Student: The target is a bacterial dTDP-fucosamine acetyltransferase, with this sequence: MSDIAFRAATPEDVAALHPLIERAYRGETAKAGWTHEADLLFDTRTSAEELSALIADPDRVILLAHRNGAPVGCVQVARIGDDRTYLGLLTVEPSLQASGLGRRLLAAAETEAVARFAARRMEMTVIHRRAELIAWYERRGYRPTGETRPFPVDPPRPELDFVVLEKGL

The starting binder is a nanobody, numbered sequentially along its chain: QVQLQESGGGLVEAGGSLRLSCLGSGLISILIFTGWFRQAPGKEREFVASIRRKDGSTNYADSVKGRFTISRDNAKNTVYLQMSSLKPEDTAVYYCAGIEFARLYVWGQGTQVTVSS

The two are predicted to dock like this:
């Protein structure tokens, strides 16, 4: 943990970052690590092209946690208003789940949102049946806004809707 | 930023047809789904149809299956909703929506569709 450093991702990081994201979303190791969301979502994977576009967007930053030059986690901050940002893509190497890296990434994202985007609020979404994940964010000062966003499947599955959480920064 | 702008709404007779367009601008390549929702007066916003960027697969609400078709033109950054056999209960404000893989929703401002009997 003390040998983990953080920085903004660059286009040169895509080749290493993309497999980390894919690993976190696929396979039994990813499921055991941090999310049943891969089983509940019908397309959660991104392409290297899409990831490059996110890194290049000046209204976003992807923070990369690395150890010995290898990515072990990431998180995206996206500007969505004058003083609001959205947190997404919080990713931890499956073998490092429960190591505190997720909390460190979240804290780094909040600091970056203020420093880079002058953010006063951070928003995110969680599948509403993930009560343990919601509680994890609540312990870090996030609170449900009361808004939900539908999961885009047919027939509609309200149990898979996203709840919106928000924190003042 | 991704922005979505709807067009094509209007007044149409029952049994008629109408095509809605959703023009995307900005970084639309990051959307994993684009689709349509609608909201009738006094009702909650409901899913209508979606199309997945990766493979073009489509989903439809039961109430519109066989009558509505979602499609896209990637060269024009546009998603279409072709509506046929329209019924008065299809009257609503129709919203284009996009979802990034990081679960951020982008919404258009909506376009009114009114189906007269």
């Amino acid at each position: 943990m003390s040998d983990i450093a953080f920085r903004a991702a660059t286009p040169e990081d895509v080749a290493a970052l993309h497999p980390l994201i894919e690993r976190a979303y696929r396979g039994e190791t990813a499921k055991a690590g941090w999310t049943h969301e891969a089983d509940l979502l019908f397309d959660t994977r991104t392409s290297a092209e899409e990831l490059s576009a996110l890194i290049a967007d000046p209204d976003r930053v992807i923070l990369l946690a690395h150890r010995n030059g290898a990515p072990v986690g990431c998180v995206q901050v996206a500007r969505i208003g004058d003083d609001r940002t959205y947190l997404g893509l919080l990713t931890v190497e499956p073998s490092l789940q429960a190591s505190g890296l997720g909390r460190r990434l979240l804290a780094a994202a909040e600091t970056e949102a203020v420093a880079r985007f002058a953010a006063r609020r951070m928003e995110m979404t969680v599948i509403h049946r993930r009560a343990e994940l919601i509680a994890w964010y609540e312990r870090r000062g996030y609170r449900p806004t009361g808004e939900t966003r539908p999961f885009p499947v047919d027939p509609p599955r309200p149990e898979l809707d996203f709840v919106v959480l928000e924190k003042g920064l | 930023q991704v922005q979505l702008q709807e067009s094509g709404g209007g007044l149409v007779e029952a049994g008629g047809s109408l095509r809605l367009s959703c023009l995307g601008s900005g970084l639309i390549s990051i959307l994993i789904f684009t689709g349509w929702f609608r909201q009738a007066p006094g009702k909650e916003r409901e899913f209508v149809a979606s199309i997945r960027r990766k493979d073009g697969s489509t989903n439809y609400a039961d109430s519109v299956k066989g009558r509505f078709t979602i499609s896209r033109d990637n060269a024009k950054n546009t998603v279409y909703l072709q509506m046929s056999s329209l019924k008065p209960e299809d009257t609503a404000v129709y919203y284009c929506a996009g979802i990034e893989f990081a679960r951020l929703y982008v919404w258009g401002q909506g376009t009114q569709v009114t189906v007269s009997s």

Where does it sit?

Tutor: Its CDR1 lies against the target's helix around Leu54, CDR3 reaches the strands carrying Arg60, Tyr86 and Phe162, and CDR2 and the framework meet the loop from Arg149 to Asp154. All structures and binding outcomes here are computational estimates, and none has been measured.

Student: One candidate combines F33N, N59L and L104D. The binder's Phe33 touches the target's Phe42 and Pro152, Asn59 touches Asp154, and Leu104 touches Ile80 and Tyr86. How does it fare?

Tutor: It is predicted to bind worse than the start, which remains the running best. No reliable pose emerges. Putting polar groups against two hydrophobic patches may be costly, but the mutations cannot be separated.

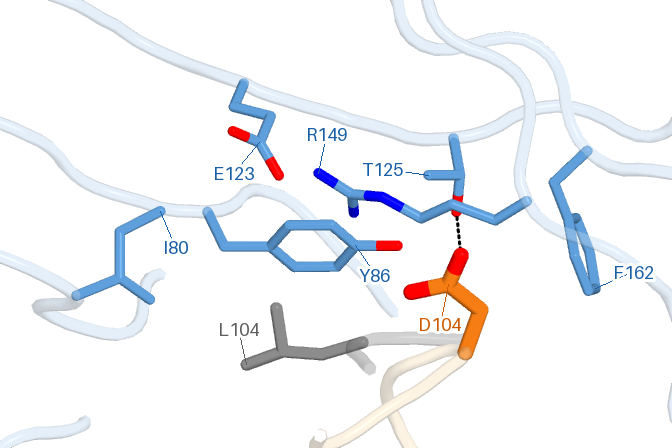
L104D near the target's Ile80 and Tyr86, with the old side chain gray, the new one orange and target residues blue. Dashes in these pictures mark polar contacts in a single prediction; only those that persist from model to model count as bonds in the text.

Student: What about I30E with Y105L? Our Ile30 rests on Leu54, while Tyr105 lies against Arg149 and Phe162 and hydrogen-bonds to the Pro150 backbone.

Tutor: The pair is predicted to be strongly deleterious, and its placement is uncertain. A charge beside Leu54, the loss of an aromatic ring, or both could be responsible.

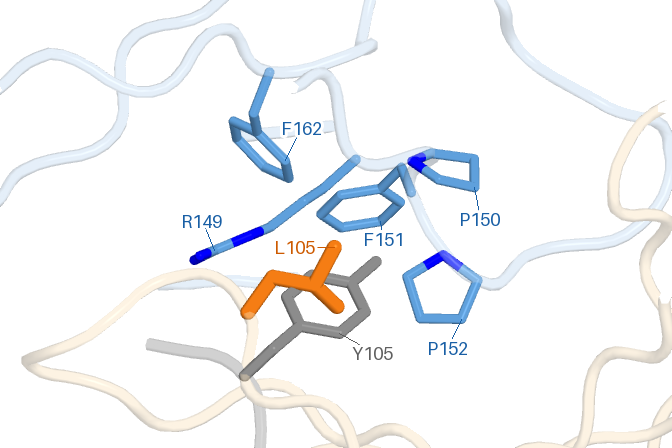
Y105L beside the target's Arg149, Pro150 and Phe162.

Student: Suppose we make I32V, N59G and Y105W. Our Ile32 has no steady partner, Asn59 meets Asp154, and Tyr105 sits by Arg149, Pro150 and Phe162.

Tutor: That is predicted to be neutral, so the start stays. Val32 reaches Leu41, Gly59 only grazes Asp154, and Trp105 keeps the tyrosine's neighbors without its hydrogen bond. Small gains and losses may cancel.

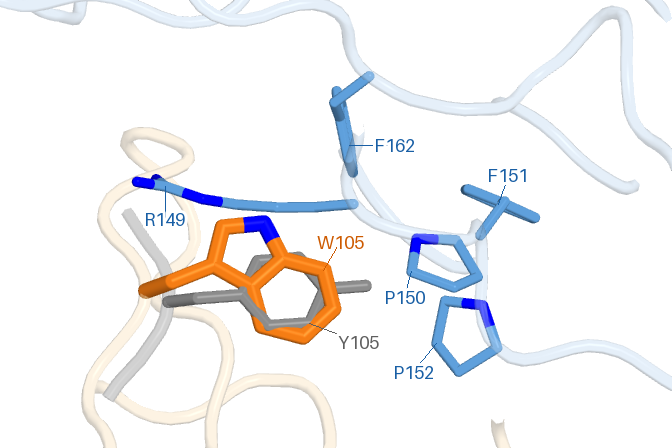
Y105W beside the target's Arg149, Pro150 and Phe162.

Student: And Y105W with F101L and R103P? Our Phe101 contacts Thr46, Leu54 and Leu89, while Arg103 contacts Phe162 and hydrogen-bonds to the Thr125 backbone.

Tutor: Predicted binding is about unchanged, and nothing carries forward. Leu101 meets Phe42 and Leu89, and Trp105 covers Arg149, Pro150 and Pro152. Pro103 still touches Phe162, and its backbone takes over the bond to Tyr86 from our Ala102. CDR3 seems able to trade some contacts for others.

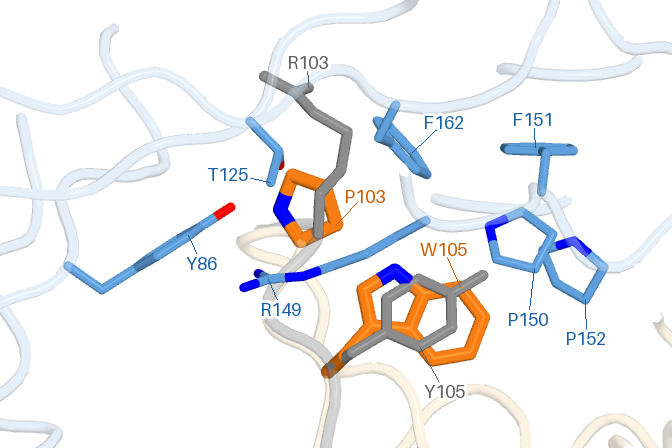
Y105W and R103P near the target's Tyr86, Pro150 and Phe162.

Student: How about A102L, R103Q and Y105V? That alters our residues facing Tyr86, Thr125, Arg149 and Phe162.

Tutor: This candidate underperforms the start in silico. With no dependable pose I can only guess: leucine may crowd the strand, or valine may cover too little of the tyrosine's patch.

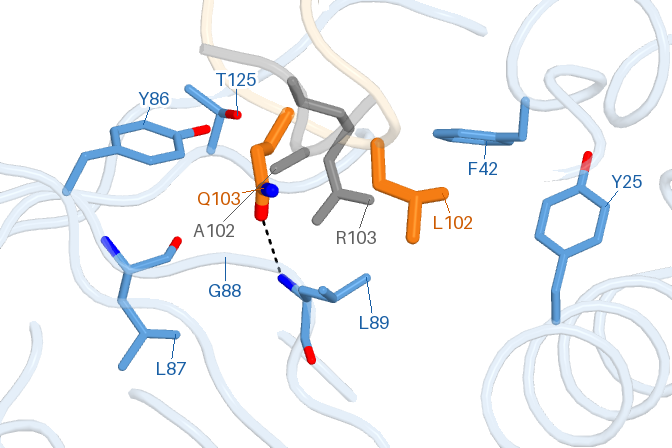
R103Q and A102L near the target's Tyr86, Gly88 and Thr125.

Student: I32R and T34V change two CDR1 residues that lack steady target contacts. What happens?

Tutor: They are predicted to be beneficial, and this becomes the running best. Arg32 forms a salt bridge with the target's Glu50, lies along Asp43 and hydrogen-bonds to the backbones of Asp43 and Arg45. Val34 still has no steady partner. A long, positive side chain plausibly suits this acidic spot, though neither mutation is tested alone.

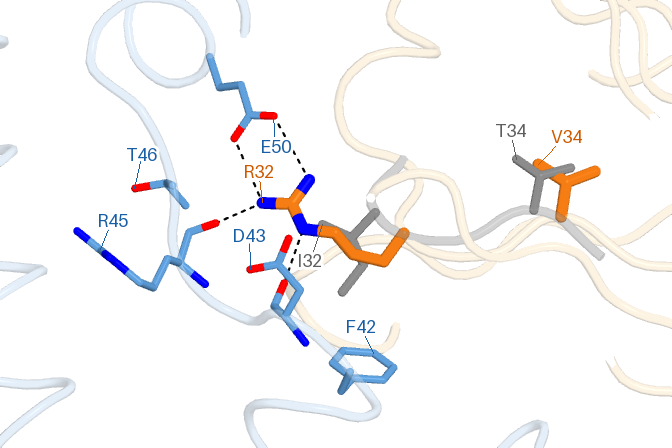
I32R and T34V, with the target's Asp43, Arg45 and Glu50.

Student: On that design, take L104H and Y105R. Our Leu104 sits on Ile80 and Tyr86, and Tyr105 by Arg149, Pro150 and Phe162.

Tutor: Predicted binding is much worse, with no trustworthy pose. Histidine is more polar than leucine, and arginine could be repelled by the target's Arg149; either might contribute.

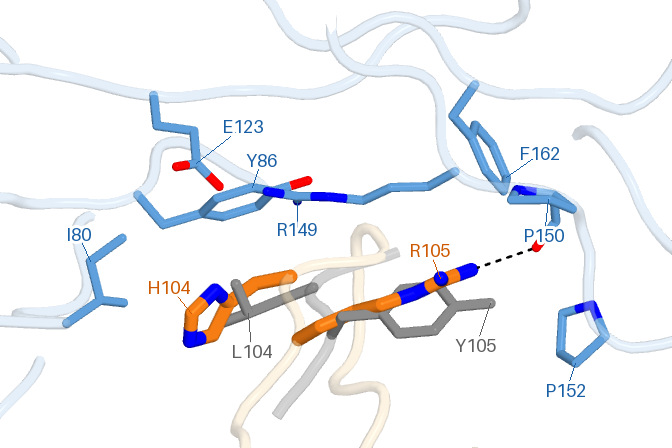
L104H and Y105R near the target's Ile80, Tyr86 and Arg149.

Student: What does E100I do alone? Our Glu100 makes a salt bridge with Arg60.

Tutor: It is predicted to be strongly deleterious. Ile100 merely brushes Leu54, and the binder shifts, losing Ile30's contact with Leu54 and Lys65's salt bridge to Asp154. The charge pair with Arg60 probably helps hold the whole pose.

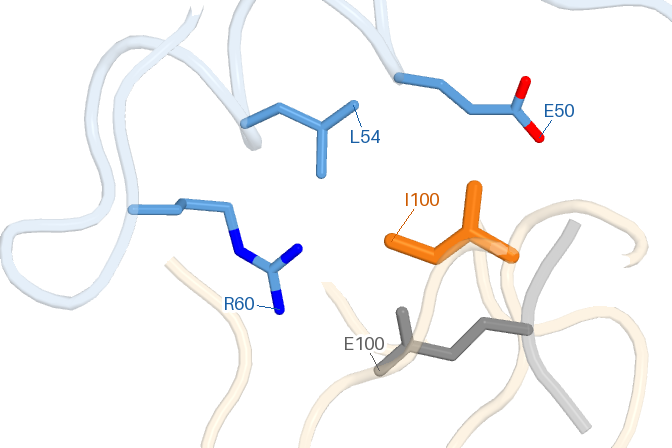
E100I near the target's Leu54 and Arg60.

Student: And A102T? Our Ala102 hydrogen-bonds to Tyr86 through its backbone.

Tutor: It outperforms the running best in silico and replaces it. Thr102 keeps that bond and adds packing against the target's Gly88, while our Arg32 gains contact with Phe42. Glycine has no side chain, which likely leaves room for threonine to fill.

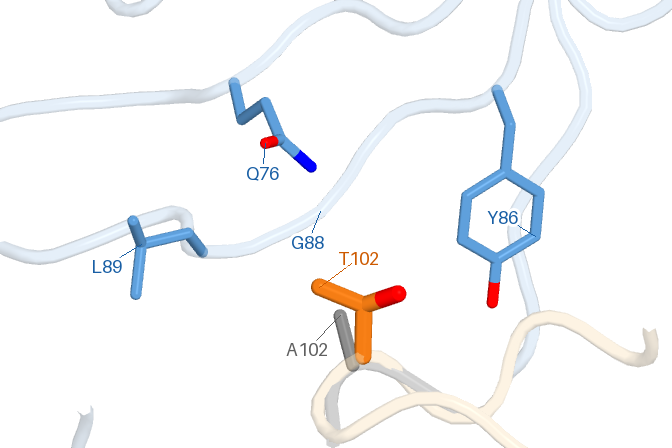
A102T beside the target's Tyr86 and Gly88.

Student: Now consider I30L, R52L and L104F. Our Ile30 touches Glu50 and Leu54, Arg52 skims Asp39 through Leu41, and Leu104 contacts Ile80 and Tyr86.

Tutor: The combination is predicted to bind worse and is dropped. Leu30 and Phe104 keep the same partners, and Leu52 meets Leu40. Our Arg32 and Phe33 both lose the target's Phe42, which may matter, but no single mutation can be blamed.

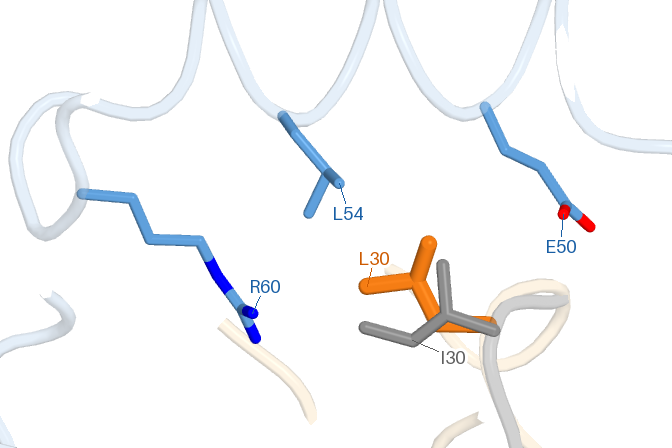
I30L near the target's Glu50 and Leu54.

Student: What of F101L, T102N and L104F? Our Phe101 spans Thr44, Thr46, Leu54 and Leu89, Thr102 meets Tyr86 and Gly88, and Leu104 meets Ile80 and Tyr86.

Tutor: In silico, this underperforms by a wide margin. Leu101 retains only Thr46, whereas Asn102 and Phe104 keep the old contacts and Asn102 adds Leu89. Lost packing at 101 is a possible cause, but F101L appeared in a neutral candidate earlier, so context seems to matter.

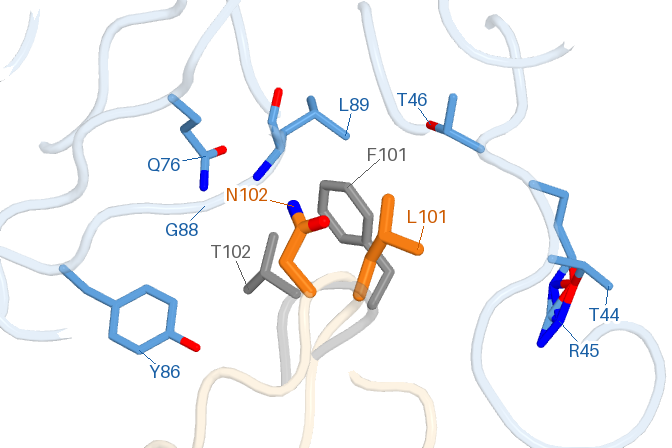
F101L and T102N near the target's Thr46, Tyr86 and Leu89.

Student: Then I28T, S29L and N59F? Our Ile28 has no steady contact, and Ser29 hardly reaches Glu50. Asn59 now lies against Val153 and Asp154 and hydrogen-bonds to the backbones of Pro152 and Asp154.

Tutor: This candidate is predicted to bind better and becomes the running best. Thr28 stays uninvolved, while Leu29 settles against Glu49 and Glu50. Phe59 gives up the hydrogen bonds but still covers Val153 and Asp154, and our Tyr60 gains a backbone bond to Asp154. Larger nonpolar side chains may bury more surface at these edges, though the credit cannot be divided.

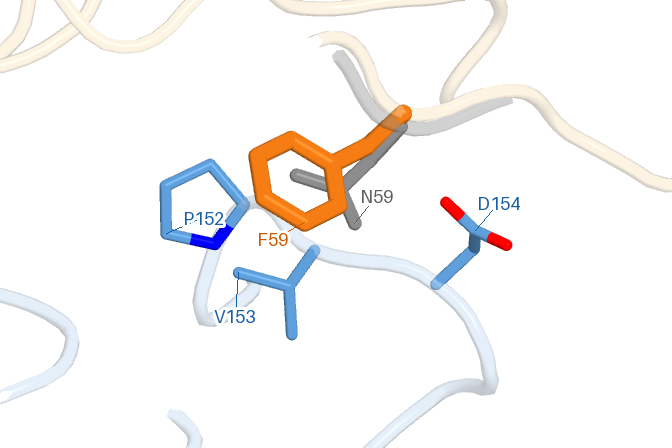
N59F beside the target's Pro152, Val153 and Asp154.

Student: What if E100H puts histidine where our glutamate pairs with Arg60?

Tutor: It is predicted to be severely deleterious. His100 makes only glancing contact with Phe42 and Arg60. Like isoleucine, it offers no negative charge, which suggests that polarity alone is insufficient.

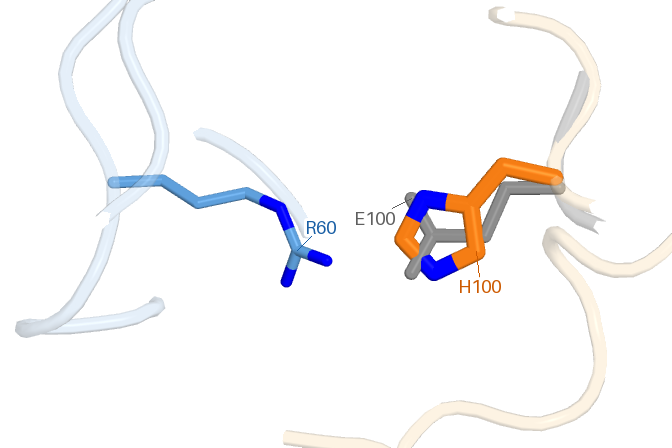
E100H near the target's Arg60.

Student: How do I30L and R52N fare? Our Ile30 touches Glu50 and Leu54, and Arg52 now hydrogen-bonds to the Leu41 backbone.

Tutor: They underperform the running best in silico. Both new residues preserve those contacts, so local packing does not explain it. Farther away, our Phe59 and Tyr60 lose the target's Asp154, and our Asp62 approaches it, possibly adding repulsion.

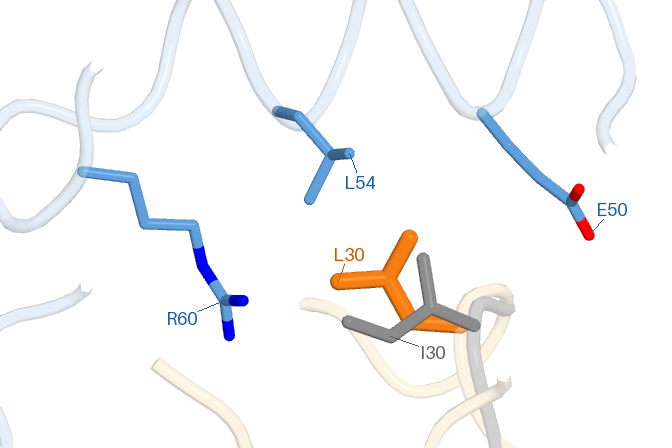
I30L near the target's Glu50, Leu54 and Arg60.

Student: Take F59Q, E100G and F101S. Our Phe59 covers Val153 and Asp154, Glu100 pairs with Arg60, and Phe101 contacts Thr44, Thr46 and Leu54.

Tutor: That set is predicted to bind far worse. Gly100 has no steady partner, and Gln59 and Ser101 only graze the target. Losing the salt bridge might suffice, judging from the single mutations at 100, and removing two rings may compound it.

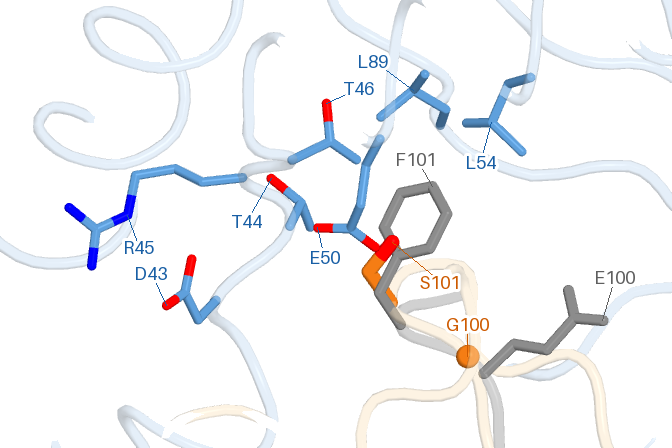
F101S and E100G near the target's Thr44, Thr46 and Leu54.

Student: And Y105F? Our Tyr105 lies against Arg149, Pro150 and Phe162, with a hydrogen bond to the Pro150 backbone.

Tutor: It is predicted to be neutral, so tyrosine stays. Phe105 loses Pro150 but keeps Arg149 and Phe162, implying that the hydroxyl adds little.

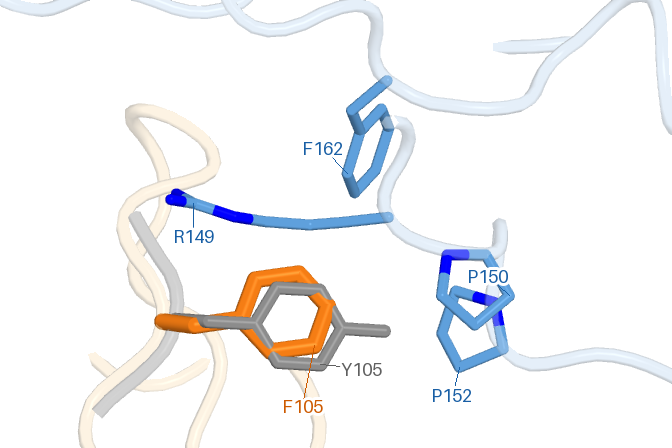
Y105F beside the target's Arg149, Pro150 and Phe162.

Student: Which design is best overall?

Tutor: The one carrying I28T, S29L, I32R, T34V, N59F and A102T. It is predicted to bind far better than the start, with a confidently modelled interface. Its sequence is: QVQLQESGGGLVEAGGSLRLSCLGSGLTLILRFVGWFRQAPGKEREFVASIRRKDGSTFYADSVKGRFTISRDNAKNTVYLQMSSLKPEDTAVYYCAGIEFTRLYVWGQGTQVTVSS

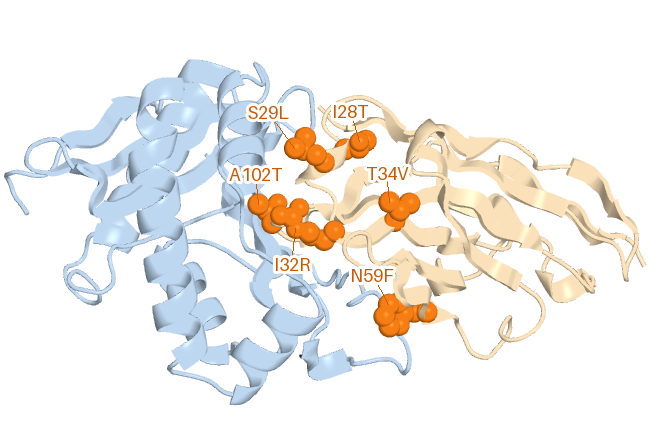
The final complex, with the target pale blue, the binder pale orange and side chains that differ from the start as orange spheres.

Student: So what does this target want from a binder?

Tutor: The predictions most clearly favor glutamate at binder position 100, facing the target's Arg60, and threonine over alanine at 102, beside Tyr86 and Gly88. From combined mutations, they also favor arginine at 32 for Asp43 and Glu50, leucine at 29 against the helix, and phenylalanine at 59 over Val153. An aromatic ring at 105 appears to suit Arg149 and Phe162. Hydrophobic contacts from Ile30, Phe33, Phe101 and Leu104 fill out the modelled interface, with Lys65 pairing with the target's Asp154.

Above all, the predictions argue against removing the negative charge at 100. More tentatively, since these changes come in groups, they disfavor polar residues at 33, 101 or 104, non-aromatic residues at 105, and replacing Ile30 or Arg52.